# Editing a minibinder against a *Gimesia panareensis* protein

A methionine on a target loop offered a flexible, greasy side chain, next to a run of small strand residues and further loops bearing tyrosines and arginines. This was the binding site on the carboxypeptidase regulatory-like domain-containing protein of *Gimesia panareensis*.

The target sequence: MITMKKYYLLLILTCFTLLISSCSDSGPTRVPVKGRIVMGDDKPIFPGAIAFEPVAGSSFRASSLLYKEGDFDLRTYPHGQGVVPGKYKVVLSLGMGSPPELAKYSNTETTTLEVVVPDTGIESLELKLDEIMKTSQSPARFSRRRR

The starting binder, of 82 residues: SIFRERLEKLKGEFRKERDIPEEERIKVAIAFGALELLLNSPASPGREGLKEDFREFKRRNREFFRRRFPELFELAERILAR

Every structure and outcome here was computed, and none was confirmed by experiment. Each design was made from, and compared with, the best so far, called the parent. Edited residues always belonged to the binder.

## Gly49 to Tyr

Gly49, in helix 3, only grazed the target's Ser63 and Tyr77. With tyrosine there, the design came out behind in the prediction and was dropped. It had no reliable placement on the target, perhaps because the ring needed more room than the gap offered.

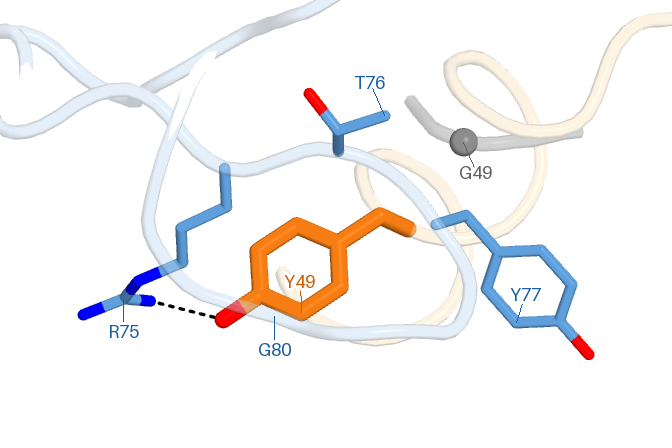
Gly49 to Tyr near target Arg75, Thr76 and Tyr77, with the old residue gray, the new orange and the target's blue. These views use one predicted model apiece and draw its polar contacts as dashes; the description keeps to bonds found in a majority of the models.

## Arg15 to Tyr

In helix 1, Arg15 lay against target Met96 and hydrogen-bonded to its backbone. Tyrosine was predicted to impair binding, so the parent stayed. The binding mode became uncertain; a stiff ring may have fitted this loop less well than a flexible chain.

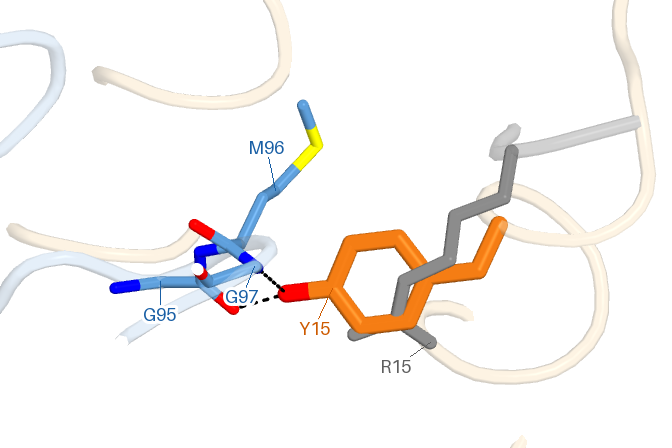
Arg15 to Tyr beside target Gly95, Met96 and Gly97.

## Leu37 to Met and Arg47 to Asn

Leu37, in helix 2, touched target Ala49 and Ser93, while Arg47, in helix 3, skimmed target Arg61. Predicted affinity was far higher, and both edits were carried forward.

Met37 spread across the target's strands, adding Ile50, Ala51, Val91 and Leu92, and its backbone hydrogen-bonded to Ser93. Asn47 hydrogen-bonded to target Arg61. An unbranched chain probably followed this surface better, and removing a positive charge near an arginine may also have helped, but neither edit was tested alone.

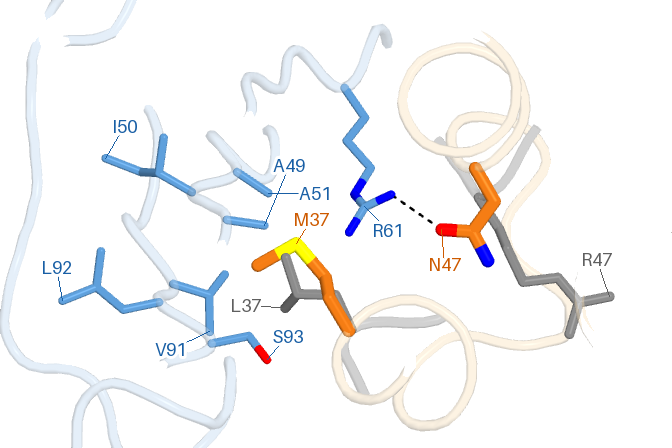
Leu37 to Met and Arg47 to Asn, with target Ala49, Ala51, Arg61 and Ser93.

## Asp53 to Glu and Phe57 to Ser

Both helix 3 residues touched target Leu65. Asp53 also formed a salt bridge with target Arg75, and Phe57 met target Tyr67. The pair badly underperformed in silico and was discarded. No dependable complex emerged. Lost hydrophobic cover was a plausible cause, though the longer acid could have contributed.

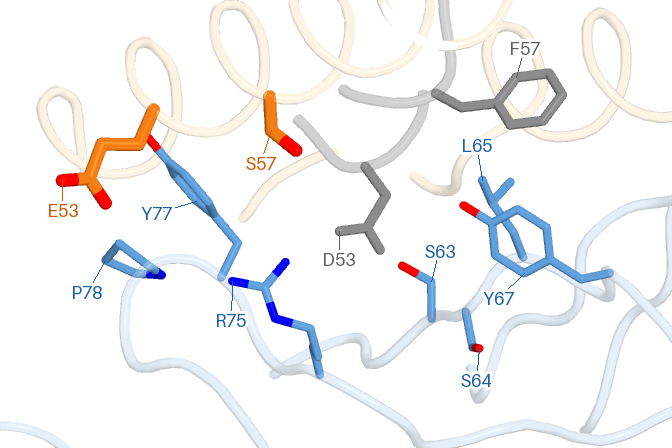
Asp53 to Glu and Phe57 to Ser, overlaid on the parent's pose, near target Leu65, Tyr67 and Arg75.

## Phe32 to Leu

Phe32, in helix 2, rested on target Gly95 and Met96. Leucine was expected to reduce affinity and was not kept. It reached only Gly95, and binder Glu52 also left target Tyr77. New contacts with target Ser93 and Ser63 did not compensate, suggesting that the broad ring covered the loop better.

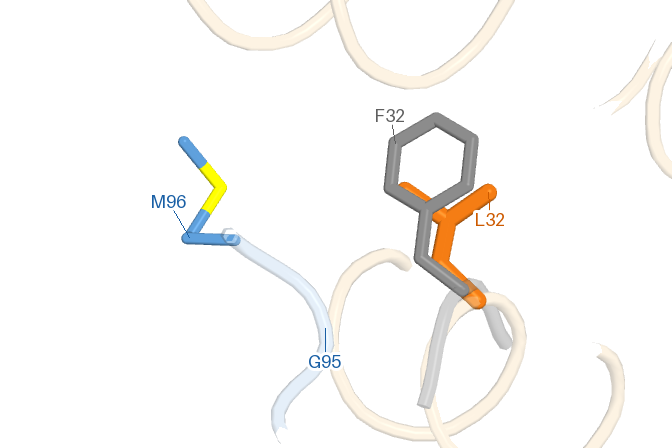
Phe32 to Leu against target Gly95 and Met96.

## Ile30 to Asp and Phe54 to Leu

Ile30, in helix 2, nestled among target Pro47, Leu65 and Tyr67; Phe54, in helix 3, had no lasting target contact. This design fell far behind in the prediction, and the parent stood. Its position on the target was unresolved. Burying a charge in a nonpolar patch was probably costly, although Leu54 might also have disturbed the binder's fold.

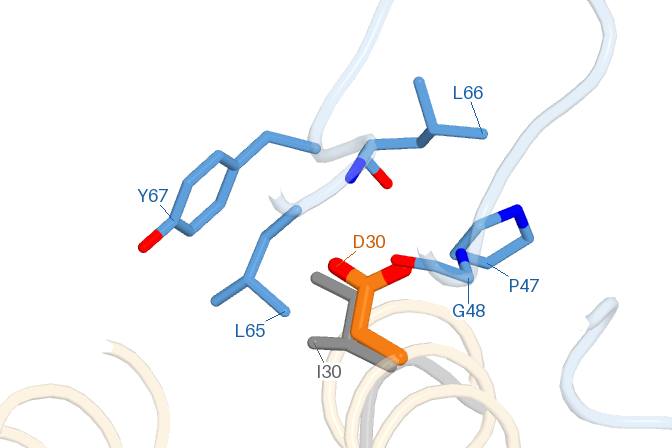
Ile30 to Asp, overlaid on the parent's pose, among target Pro47, Leu65 and Tyr67.

## Ala29 to Gly

Ala29, in helix 2, sat against target Pro47 and Gly95. Removing its methyl group was predicted to improve binding, giving a new parent. Gly29 only brushed those loops, and binder Arg15 lost its hydrogen bond to target Met96, so that bond appeared dispensable. The contacts did not explain the gain, though the helix may have settled more easily.

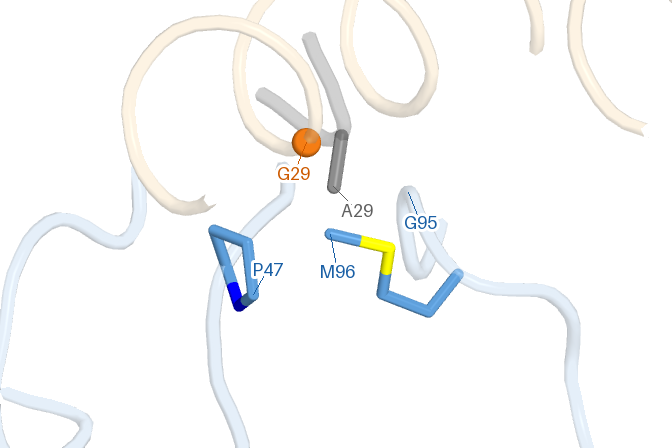
Ala29 to Gly beside target Pro47, Gly95 and Met96.

## Phe14 to Ile and Ala34 to Met

Phe14, in helix 1, leaned on target Met96, and Ala34, in helix 2, just reached target Ala49 and Leu65. Predicted affinity was much lower, and neither edit survived. The binder could not be placed with confidence. Losing the ring, crowding position 34, or both could have been responsible.

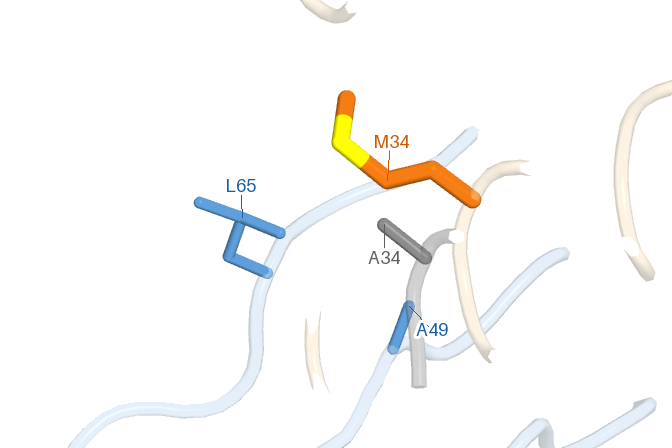
Ala34 to Met facing target Ala49 and Leu65.

## Gly33 to Thr

The backbone of Gly33, in helix 2, hydrogen-bonded to target Ser93. Threonine was expected to reduce affinity sharply and was rejected. No convincing pose remained, probably because such a close backbone approach left no space for a branched side chain.

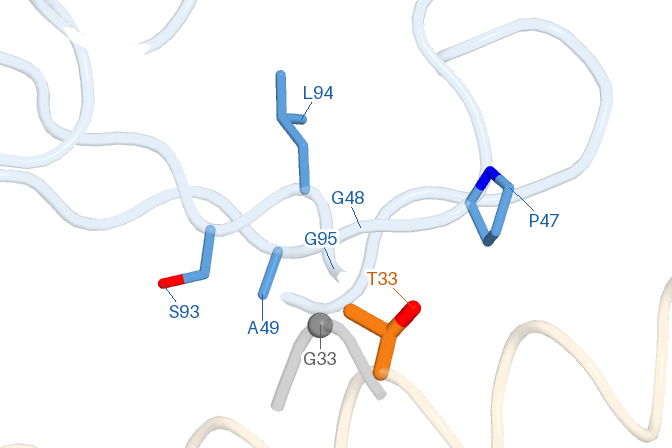
Gly33 to Thr among target Gly48, Ala49 and Ser93.

## Asp53 to Gln

In this parent, Asp53 still paired its charge with target Arg75. Glutamine came out about level in the prediction, so aspartate stayed. Gln53 hydrogen-bonded to the backbone of target Ser63 and Leu65 and lay against Ser64 and Arg75. Neutral polar contacts apparently made up for the salt bridge.

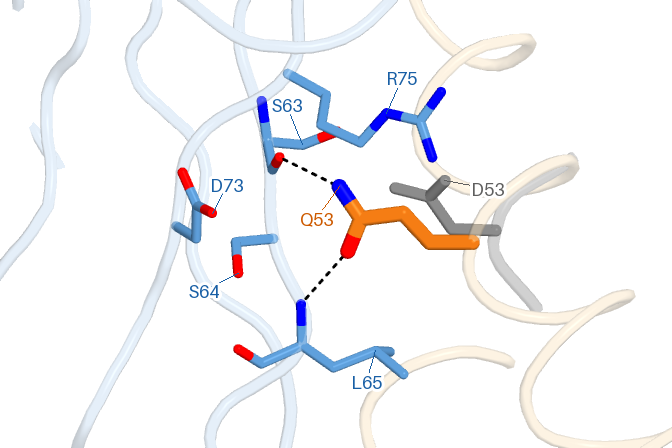
Asp53 to Gln with target Ser63, Ser64, Leu65 and Arg75.

## Phe57 to Ile

Phe57 covered target Leu65 and Tyr67. With isoleucine, predicted affinity was essentially unchanged, and the parent was retained. Ile57 scarcely reached Leu65, and binder Ile30 lost Tyr67. New contacts elsewhere, with target Arg61, Ser63 and Leu65, may have offset those losses.

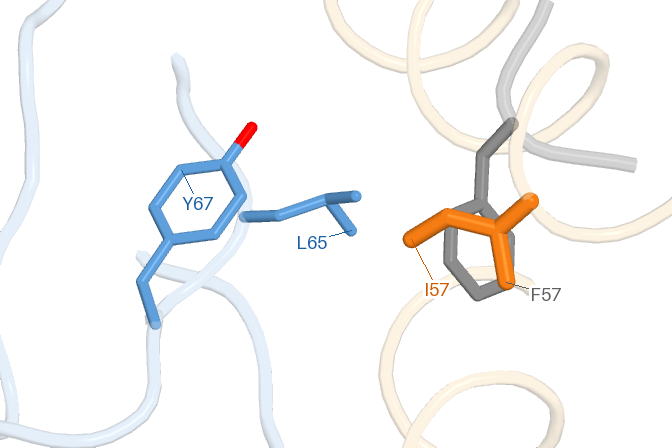
Phe57 to Ile beside target Leu65 and Tyr67.

## Phe57 to Arg

The same ring over target Leu65 and Tyr67 next became arginine. The design underperformed by a wide margin in silico and was set aside. It lacked a trustworthy pose. A positive charge probably suited neither this nonpolar patch nor the target's nearby Arg75.

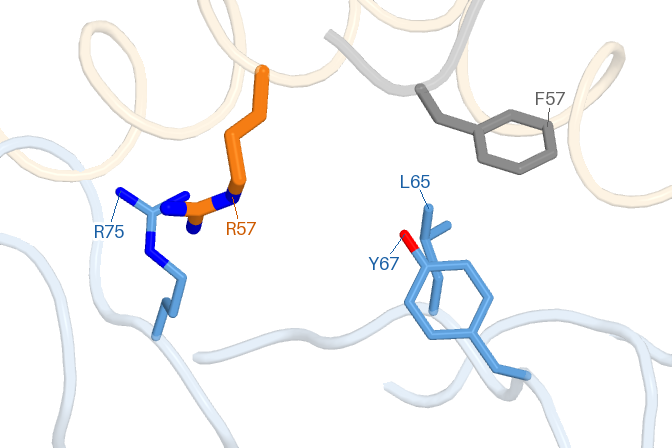
Phe57 to Arg, overlaid on the parent's pose, near target Leu65, Tyr67 and Arg75.

## Ser44 to Asp

Ser44, in the loop before helix 3, made no consistent target contact. Aspartate came out ahead in the prediction and was adopted. It sat near target Glu53, a like charge, while binder Asp53 gained packing against target Arg75. These contacts offered no clear explanation, though aspartate often stabilizes the start of a helix.

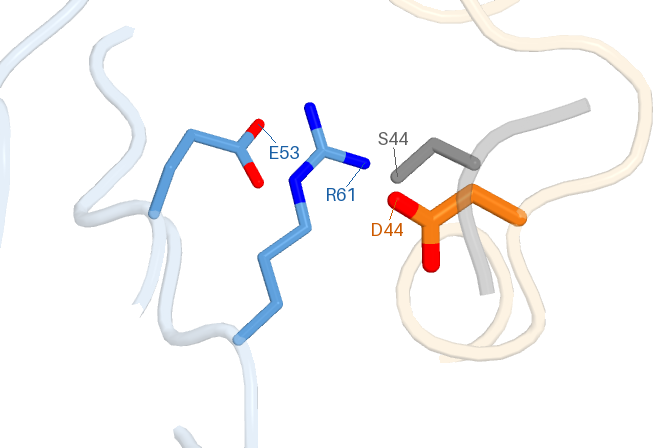
Ser44 to Asp near target Glu53 and Arg61.

## Gly49 to Ser

Gly49 still made only glancing contact with target Ser63 and Tyr77. Serine was expected to enhance affinity, and this design became the parent. Ser49 hydrogen-bonded to the backbone of target Arg75 and touched Thr76 and Tyr77. Binder Pro45 gained target Phe60, and Met37 traded target Leu92 for Arg61. A small hydroxyl group apparently filled a gap too tight for tyrosine.

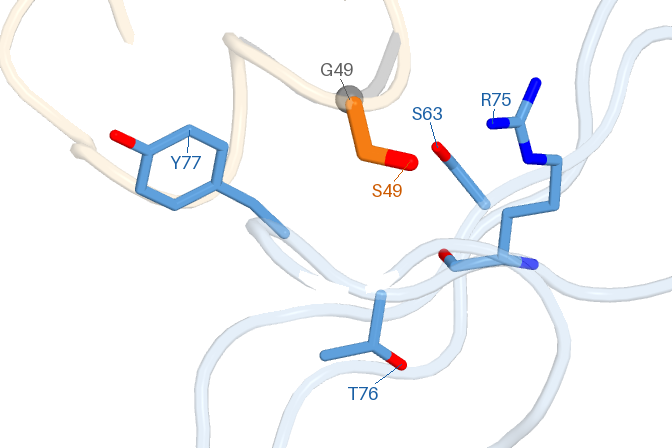
Gly49 to Ser with target Ser63, Arg75, Thr76 and Tyr77.

## Ala34 to Ile

Ala34, lightly touching target Ala49 and Leu65, was now edited alone. Isoleucine was predicted to impair binding severely, so alanine remained. Ile34 pressed on Leu65, but binder Pro45 lost target Phe60, and Phe57 lost target Tyr67. The extra bulk may have propped the surfaces apart.

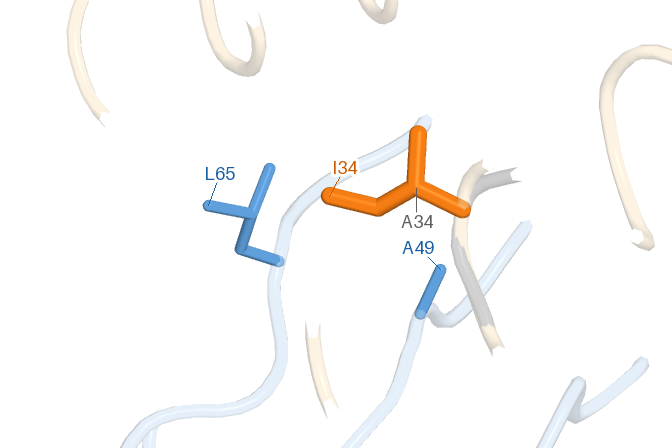
Ala34 to Ile facing target Ala49 and Leu65.

## Gly29 to Ser

Gly29 skirted target Pro47, Gly48 and Gly95. Predicted affinity was lower with serine, and glycine stayed. Ser29 rested on Pro47, while binder Met37 lost target Arg61. With alanine and serine both trailing glycine, even a small side chain seemed to get in the way.

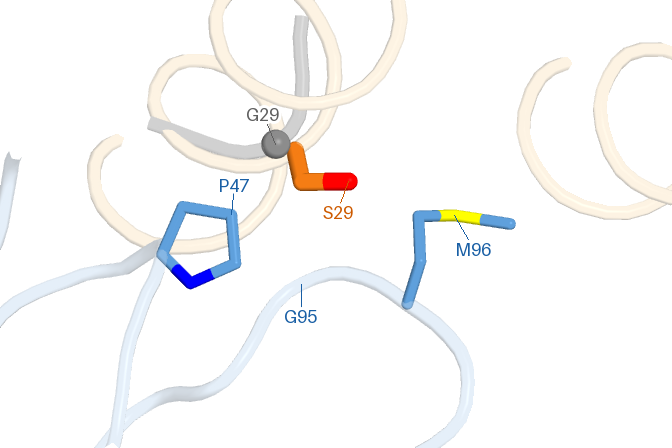
Gly29 to Ser beside target Pro47, Gly95 and Met96.

## Leu50 to Ser

Leu50, in helix 3, had only faint contact with target Ser63 and Leu65. Serine came out far behind in the prediction and was not kept. Ser50 hydrogen-bonded to target Arg61 and Ser63, and more hydrogen bonds formed elsewhere, yet binder Phe32 left target Met96 and Met37 left Arg61. Leucine may have supported the binder's shape in a way that extra hydrogen bonds could not replace.

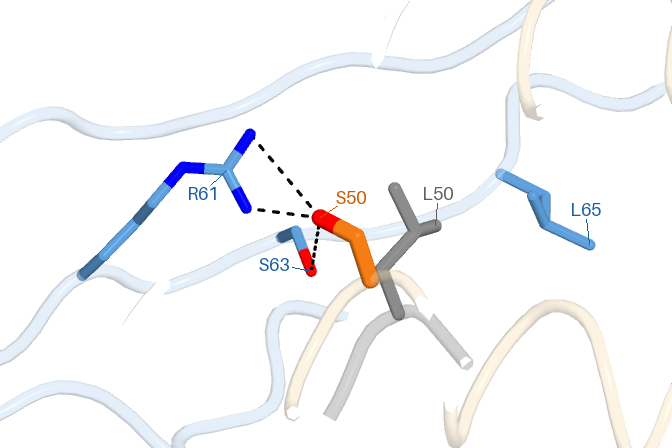
Leu50 to Ser near target Arg61, Ser63 and Leu65.

## The final design

The best design combined Ala29 to Gly, Leu37 to Met, Ser44 to Asp, Arg47 to Asn and Gly49 to Ser. It far outperformed the start in silico, with a confidently predicted interface.

Its sequence: SIFRERLEKLKGEFRKERDIPEEERIKVGIAFGALEMLLNSPADPGNESLKEDFREFKRRNREFFRRRFPELFELAERILAR

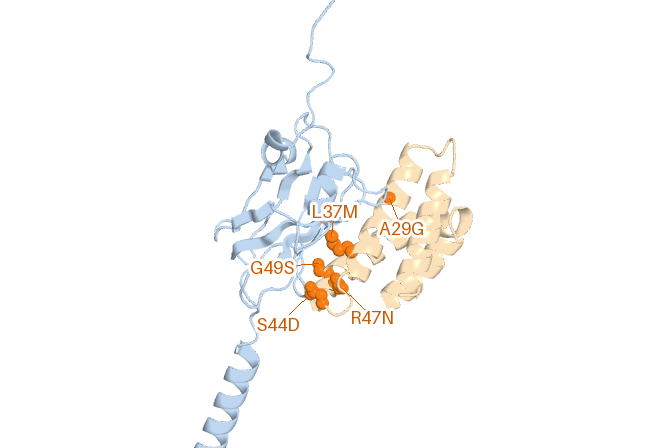
The final complex, with the target pale blue, the binder pale orange and the changed side chains as orange spheres.

## What this target wanted

Along the binder's helix 2, the predictions favored glycine at 29 and 33 and alanine at 34, where the target came close. Around them, hydrophobic side chains carried the interface: Met37 across the target's strands, Phe14 and Phe32 on target Met96, and Ile30 and Phe57 on target Leu65 and Tyr67. Isoleucine was tolerated at 57.

Around helix 3, they favored compact polar residues: Asp44 in the loop, Asn47 at target Arg61 (introduced together with Met37), Ser49 at the backbone of target Arg75, and aspartate or glutamine at 53.

They disfavored added bulk at 29, 33 and 34, tyrosine at 15 or 49, leucine at 32, serine at 50, and charge in the nonpolar patch, as with arginine at 57 and probably aspartate at 30.